# Nanobody substitutions against an Alphaproteobacteria glycosyltransferase

The target is a glycosyltransferase from Alphaproteobacteria, or possibly one domain of it: MRPQQHVVVMARRPEWGRVKTRLAADLGDNAALALYRRLLCSTLRCLARDERWITVIAATPPDAARGREPWTRGLPAIAQVGGGLGERMQAAFDAMPPGPVVMVGSDIPDLRSRHVARAFRALKHHDAVFGPALDGGYWLIGVSEKLRQRPLFSEVCWSTADALNDTLQGLPPWAKVAMVDRLGDIDTSDDLERWRRRASSRR

The starting nanobody, numbered sequentially along its chain: EVQLVESGGGQVETGGSLRLSCQASGSIFLIEREAWFRQRPGKEREFVATIFIELGIITYGSSVKGRFTISRDNAKSTVYLQMNSLKPEDTAVYYCYANDEDSGSWGQGTQVTVSS

Folding the sequences together gives this model.
Amino acid sequence: MRPQQHVVVMARRPEWGRVKTRLAADLGDNAALALYRRLLCSTLRCLARDERWITVIAATPPDAARGREPWTRGLPAIAQVGGGLGERMQAAFDAMPPGPVVMVGSDIPDLRSRHVARAFRALKHHDAVFGPALDGGYWLIGVSEKLRQRPLFSEVCWSTADALNDTLQGLPPWAKVAMVDRLGDIDTSDDLERWRRRASSRR
Amino acid sequence: EVQLVESGGGQVETGGSLRLSCQASGSIFLIEREAWFRQRPGKEREFVATIFIELGIITYGSSVKGRFTISRDNAKSTVYLQMNSLKPEDTAVYYCYANDEDSGSWGQGTQVTVSS
């Protein structure tokens, strides 16, 4: 019997004035919320309908995991616990059943199930996999069951420019690491405009 | 299997520069990632720099970022570490590492000594 594969989507409850605040500065809070809801819904639908894994929401604020809020689409949810992002990510990895785990953000417009599938294929032969972002961070991290039993994020500076470097620095030297697709998130109006140009040129 | 041979180590004064080389041989077309690690006296082996070959992604350890540069000559299957602005705390044995999906391979190491 093969170990069950789990995908964790790190997500914030969509609330006016609390999501995409840098984008909201340019477009207003209504447009920023609408975009965030759209990206989140697209990600959750895309990943949840794929039977190769179980999709779990790691929700913030913590009470968002307790309710049956419509944006969760009936998916299992756990609370993000801990102060910093690294602590919240580690707790989410620790909460998953045995097997490999892939963790993604909720604001990656080009994310498709094939990207997550490629990450799980890489984990058959690697201890960790990263999806590099355009800005020096990562949109995906996947870890084997063996690597999950270690603290992974104790020395990470969570600026976008340093997150990938710092996470790699914290891995044991024996870890086999792979990279998969480079994708971008949308945090500013410039990110949104770049995404629109890429989407137009792919047609 | 991959064999890795480091060279270029030696003794240099504080503020000086050295360039390390790592020649790969064997099953080199399967290599996905190459890296440099170092082991300072009495310490565990620590990450210095890595290059992921397919995407060309390069990352550095925080203590060397801005001073060290990793690069690769694909035709020669050789990875380099240019070390500038060297400090006494950079004194270590430097190890080349490479992995494919089956295994990771280590070189034998080359000593770098930075004098005051």

All structures and binding effects here are inferred by computation, not observed in experiments.

## 1. What does Tyr97Pro/Asp102Glu do to the starting nanobody?

This CDR3 pair is expected to make a much weaker binder. Tyr97 grazes the target loop from Pro173 to Lys176, and Asp102 has a backbone hydrogen bond with target Lys176. The variant has no reliable modelled placement. Proline may distort the backbone leading into CDR3, though the two effects cannot be separated.

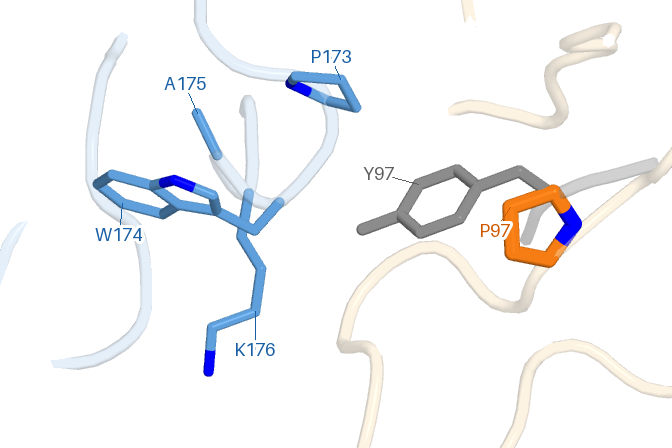
Tyr97Pro beside target Pro173, Trp174, Ala175 and Lys176, with the old side chain gray, the new one orange and target residues blue. Each close-up shows one of several predicted models, with close polar atoms joined by dashes; the description keeps to bonds found in a majority of the models.

## 2. How does Leu30Asn/Gly104Ser compare with the baseline?

A stronger binder is expected, and this design becomes the baseline. Position 30 in CDR1 makes no consistent target contact as either residue. In CDR3, Gly104 brushes target Lys176, while serine has no lasting contact. The contacts do not explain the gain.

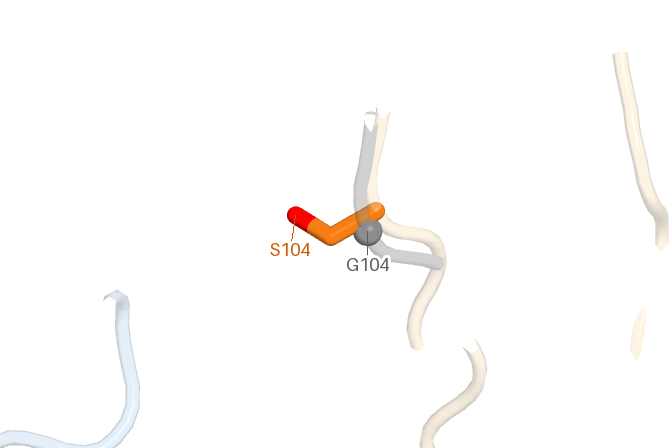
Gly104Ser, with no target residue near enough to be drawn.

## 3. What follows from Arg33Leu/Ile58His?

The design is expected to bind much more weakly. Arg33 in CDR1 rests against target Val177, and Ile58 in CDR2 lightly meets target Asn165. Afterward, no dependable complex emerges. Leucine may lack arginine's reach, but the histidine could also be responsible.

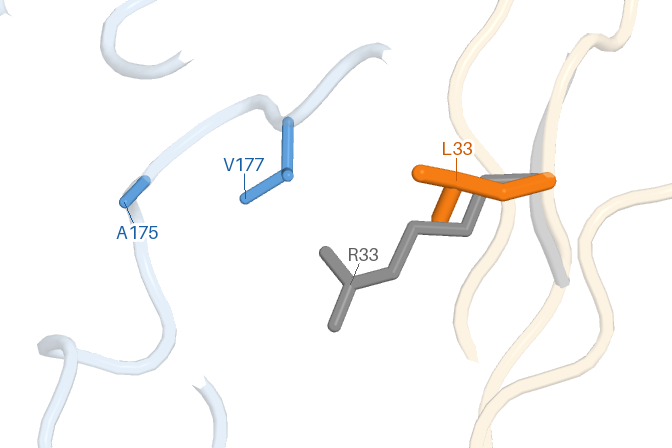
Arg33Leu laid onto the earlier design's pose, near target Ala175 and Val177.

## 4. What is the effect of Leu55Val?

This CDR2 substitution is expected to give a weaker binder. Leu55 skims target Pro132, Met179, Val180 and Arg182, whereas valine settles against Met179 alone. Binder Arg33 gains a hydrogen bond to the backbone of target Ala175, but that apparently does not make up for covering less of the patch.

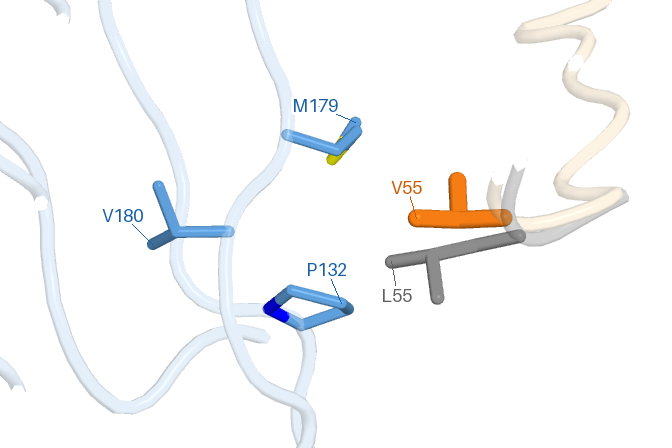
Leu55Val beside target Pro132, Met179 and Val180.

## 5. Does Glu101Arg change the prediction?

Expected binding stays about the same, so the baseline stands. Both CDR3 residues lie against target His125 and make a backbone hydrogen bond with target Lys176, although binder Thr59 loses contact with target Leu164. Tolerance of a reversed charge suggests that a long side chain and its backbone matter more here than the charge.

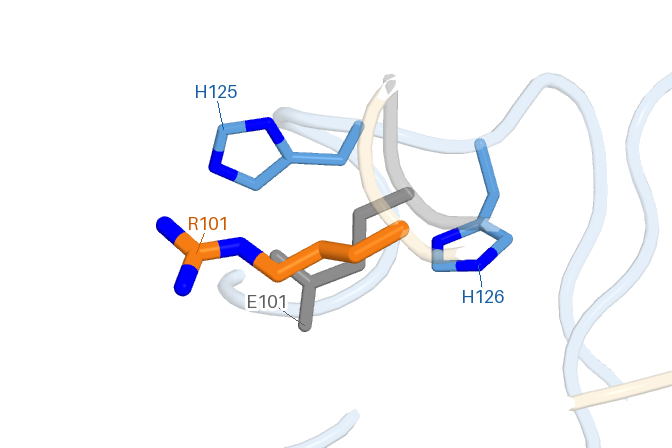
Glu101Arg beside target His125 and His126.

## 6. How does Phe52His/Ser103Gly fare?

A much weaker binder is expected. Phe52 in CDR2 covers target Leu168, Val177, Ala178 and Met179, a greasy surface spanning a helix and a strand, while Ser103 in CDR3 only brushes target Lys176. The variant cannot be placed with confidence. A smaller, polar ring probably suits that surface poorly, though the glycine may contribute.

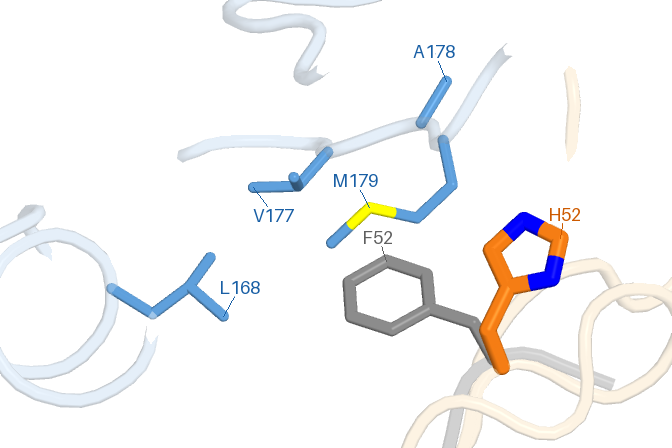
Phe52His laid onto the earlier design's pose, with target Leu168, Val177, Ala178 and Met179.

## 7. What happens with Thr59Asn/Ser103Asp?

The design is expected to bind about as well as the baseline, which is kept. In CDR2, Thr59 sits against target helix residues Leu164, Asn165 and Leu168. Asparagine gives up Leu164 but hydrogen-bonds to Asn165, and binder Tyr60 adds a backbone hydrogen bond to the same residue. Position 103 still just grazes target Lys176. The polar gains may offset the lost packing.

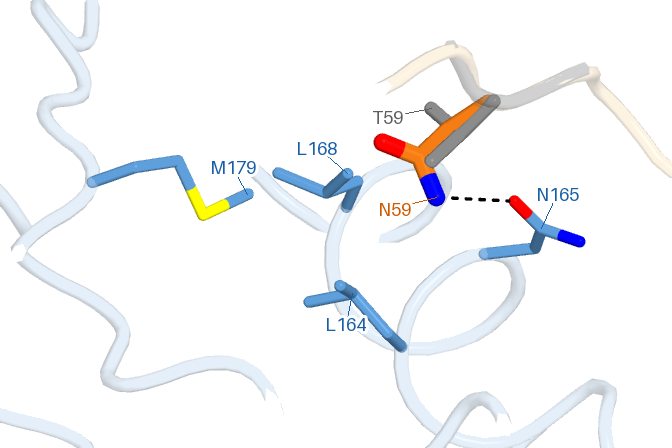
Thr59Asn among target Leu164, Asn165, Leu168 and Met179.

## 8. What does Phe52Leu do on its own?

It is expected to make a far weaker binder. Phenylalanine's contacts with target Leu168, Val177, Ala178 and Met179 give way to an uncertain placement. Leucine is also hydrophobic, so this site probably needs the size and flat shape of the phenyl ring as well.

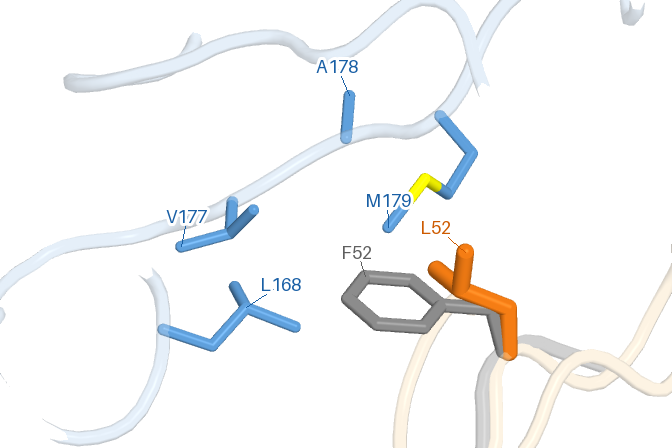
Phe52Leu laid onto the earlier design's pose, with target Leu168, Val177, Ala178 and Met179.

## 9. Where does Ile57Glu/Asn99Ala leave the design?

Expected binding is much weaker. Ile57 in CDR2 nestles against target Pro132 and Met179, and Asn99 in CDR3 leans on target Lys176. No trustworthy pose remains. Glutamate brings a charge to a nonpolar patch and alanine shortens a contacting side chain, so either could be costly.

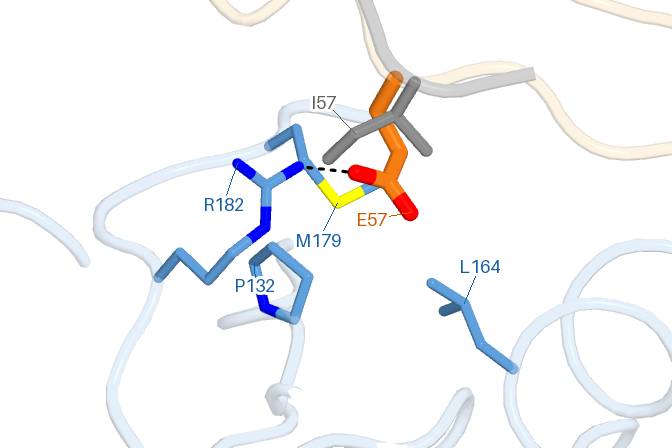
Ile57Glu near target Pro132, Leu164, Met179 and Arg182.

## 10. What comes of Glu34Met/Asn99Phe?

This pair is expected to be a much weaker binder than the baseline. Glu34 in CDR1 has no regular target contact, while Asn99 meets target Lys176. The variant's position on the target is unresolved. A rigid ring may fit badly at 99, or replacing Glu34 may disturb the nanobody itself.

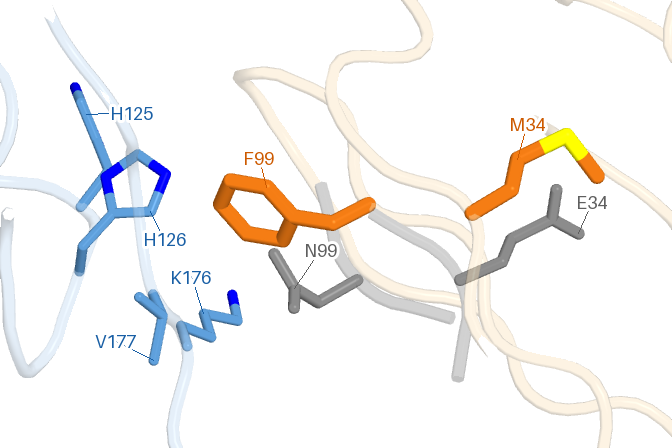
Asn99Phe and Glu34Met near target His125, His126, Lys176 and Val177.

## 11. How does Glu54Ala/Asn99Gln perform?

The result is expected to be a much stronger binder and is carried forward as the baseline. Gln99 keeps the contact with target Lys176 and adds a hydrogen bond to the backbone of target Val177. Binder Asp100 gains a backbone hydrogen bond with Lys176, and binder Glu32 now presses against target His126. In CDR2, Ala54 drops glutamate's faint contact with target Arg118. Glutamine's extra methylene plausibly brings its amide within reach of the strand, but the credit belongs to the pair.

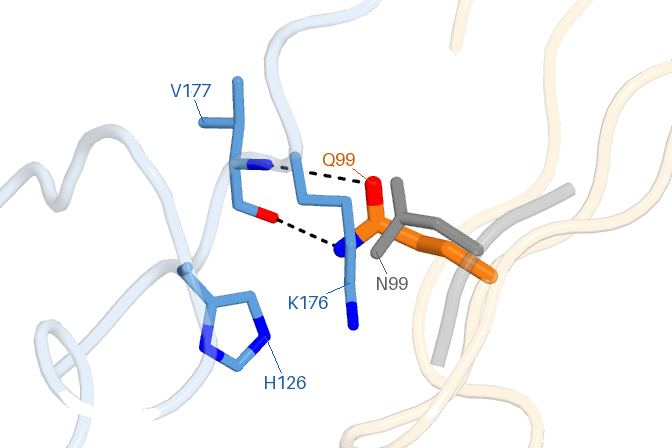
Asn99Gln beside target His126, Lys176 and Val177.

## 12. What is predicted for Gln99Tyr/Glu101Asp?

A far weaker binder is expected. Tyr99 keeps the hydrogen bond to target Val177 and lies against both Lys176 and Val177. However, the shorter Asp101 only grazes target His125 and Lys176, losing glutamate's backbone hydrogen bond. Binder Glu32 and Arg33 also stop packing against target His126 and Val177, respectively. The ring's bulk or aspartate's short reach may loosen this side of the interface.

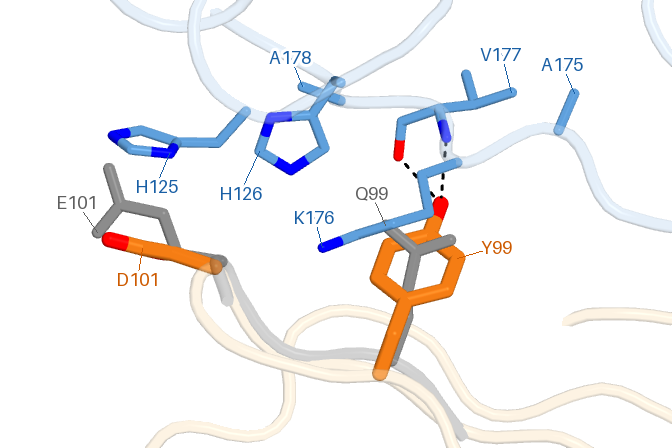
Gln99Tyr and Glu101Asp with target His125, His126 and Ala175 through Ala178.

## 13. How does Leu55Phe/Ser103Gly turn out?

The design is expected to be a weaker binder. Phe55 turns leucine's light touches into firmer contact with target Met179 and Val180, but not Pro132 or Arg182. Gly103 brushes target Lys176 as serine does, and binder Glu32 loses its packing against target His126. That loss may outweigh the ring's gains, though which substitution causes it is unclear.

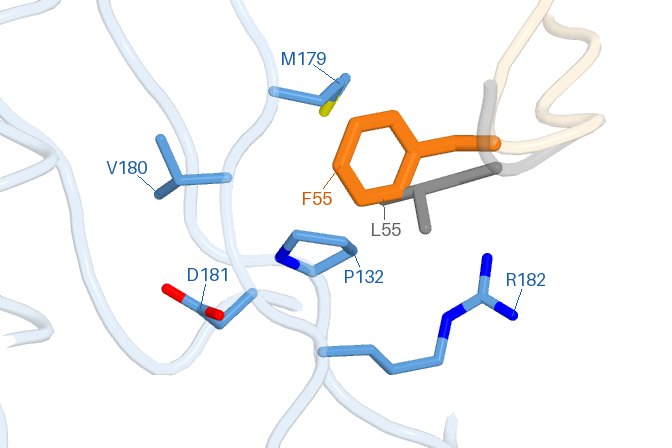
Leu55Phe beside target Pro132, Met179, Val180, Asp181 and Arg182.

## 14. What difference does Leu55Trp make?

Tryptophan is expected to give a stronger binder, and this design is the new baseline. Where leucine only skims the surface, Trp55 lies across target Pro132, Met179, Val180 and Asp181 and makes a backbone hydrogen bond with target Arg182. Its broad double ring appears to span a patch that valine, leucine and phenylalanine cover only in part.

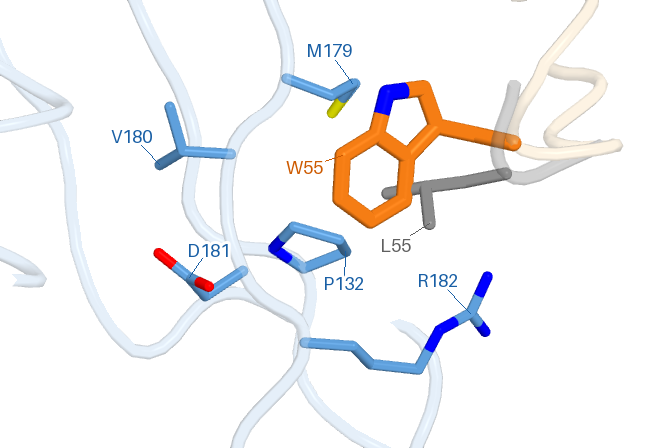
Leu55Trp beside target Pro132, Met179, Val180, Asp181 and Arg182.

## 15. Does Ser103Asn alter expected binding?

It is essentially unchanged, and the baseline keeps serine. Both residues make only glancing contact with target Lys176. Together with the earlier aspartate design, this suggests that small polar side chains are interchangeable at this edge of the interface.

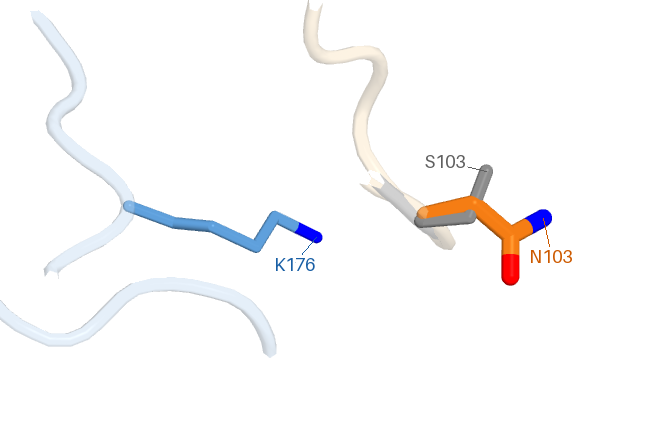
Ser103Asn near target Lys176.

## 16. What results from Thr59Tyr/Glu101His?

Much weaker binding is expected. Tyr59 adds target Leu164 and Met179 to threonine's contacts with Asn165 and Leu168, and binder Tyr60 gains a backbone hydrogen bond with Asn165. His101 keeps glutamate's contacts and adds a hydrogen bond to target His125. Yet binder Phe52 loses target Leu168, and binder Ile57 loses target Pro132 and Met179. The tyrosine may crowd these neighbors off the hydrophobic patch, although its effect is not isolated.

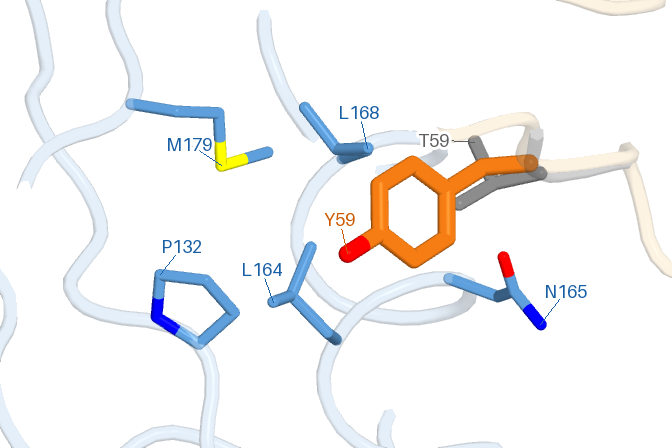
Thr59Tyr among target Pro132, Leu164, Asn165, Leu168 and Met179.

## 17. What does Phe52Tyr do to the baseline?

The design is expected to be a much weaker binder. Phe52 sits against target Leu168, Val177 and Met179, but with tyrosine no convincing complex is found. The added hydroxyl probably lacks room or a polar partner. Alongside histidine and leucine, this points to a site selective for both shape and nonpolar character.

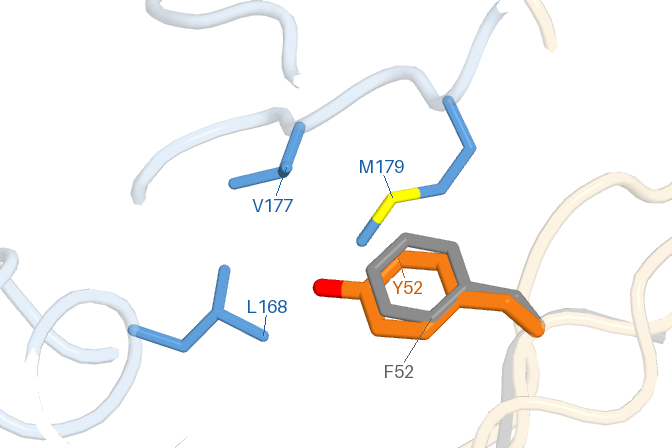
Phe52Tyr laid onto the earlier design's pose, with target Leu168, Val177 and Met179.

## Which design is best, and what does this target want?

Design 14 is the best overall, carrying Leu30Asn/Glu54Ala/Leu55Trp/Asn99Gln/Gly104Ser. It is expected to be a much stronger binder than the start, and its interface is predicted with confidence.

Its sequence: EVQLVESGGGQVETGGSLRLSCQASGSIFNIEREAWFRQRPGKEREFVATIFIAWGIITYGSSVKGRFTISRDNAKSTVYLQMNSLKPEDTAVYYCYAQDEDSSSWGQGTQVTVSS

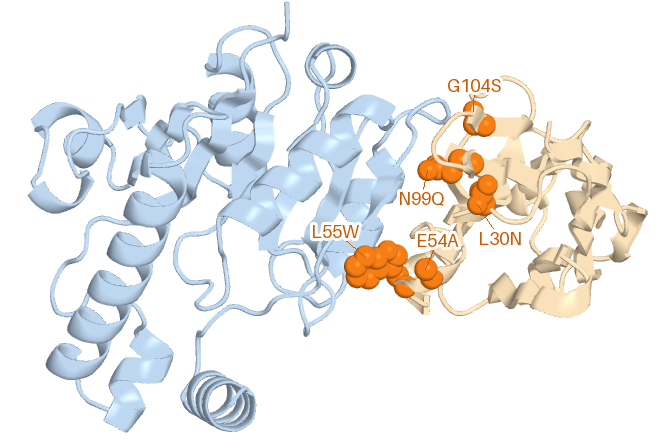
The whole final complex, with the target pale blue, the binder pale orange and side chains that differ from the start as orange spheres.

The predictions favor a hydrophobic CDR2 over target Pro132, Leu168, Val177 and Met179. That means phenylalanine specifically at 52, the broad ring of tryptophan at 55, and probably a nonpolar residue such as isoleucine at 57. A compact threonine or asparagine at 59 suits the neighboring helix.

In CDR3, they favor glutamine at 99, introduced together with Ala54, to hydrogen-bond to the backbone of target Val177. Binder positions 100 and 101 make backbone hydrogen bonds with target Lys176, and a long side chain of either charge works at 101. Position 103 accepts small polar residues.

In CDR1, Glu32 and Arg33 hold target His126 and Val177. The framework contributes contacts that no substitution tests: Phe37, Arg45 and Trp106 meet target Pro173, Phe47 and Ser62 meet target Gln169, and Lys65 forms a salt bridge with target Asp162.

The predictions argue most clearly against replacing Phe52 or shortening the side chain at 55. Proline at 97, leucine at 33, glutamate at 57, and aromatic rings at 59 or 99 are also suspect, though each appears only in a pair. New contacts are a poor trade when they come with the loss of established ones.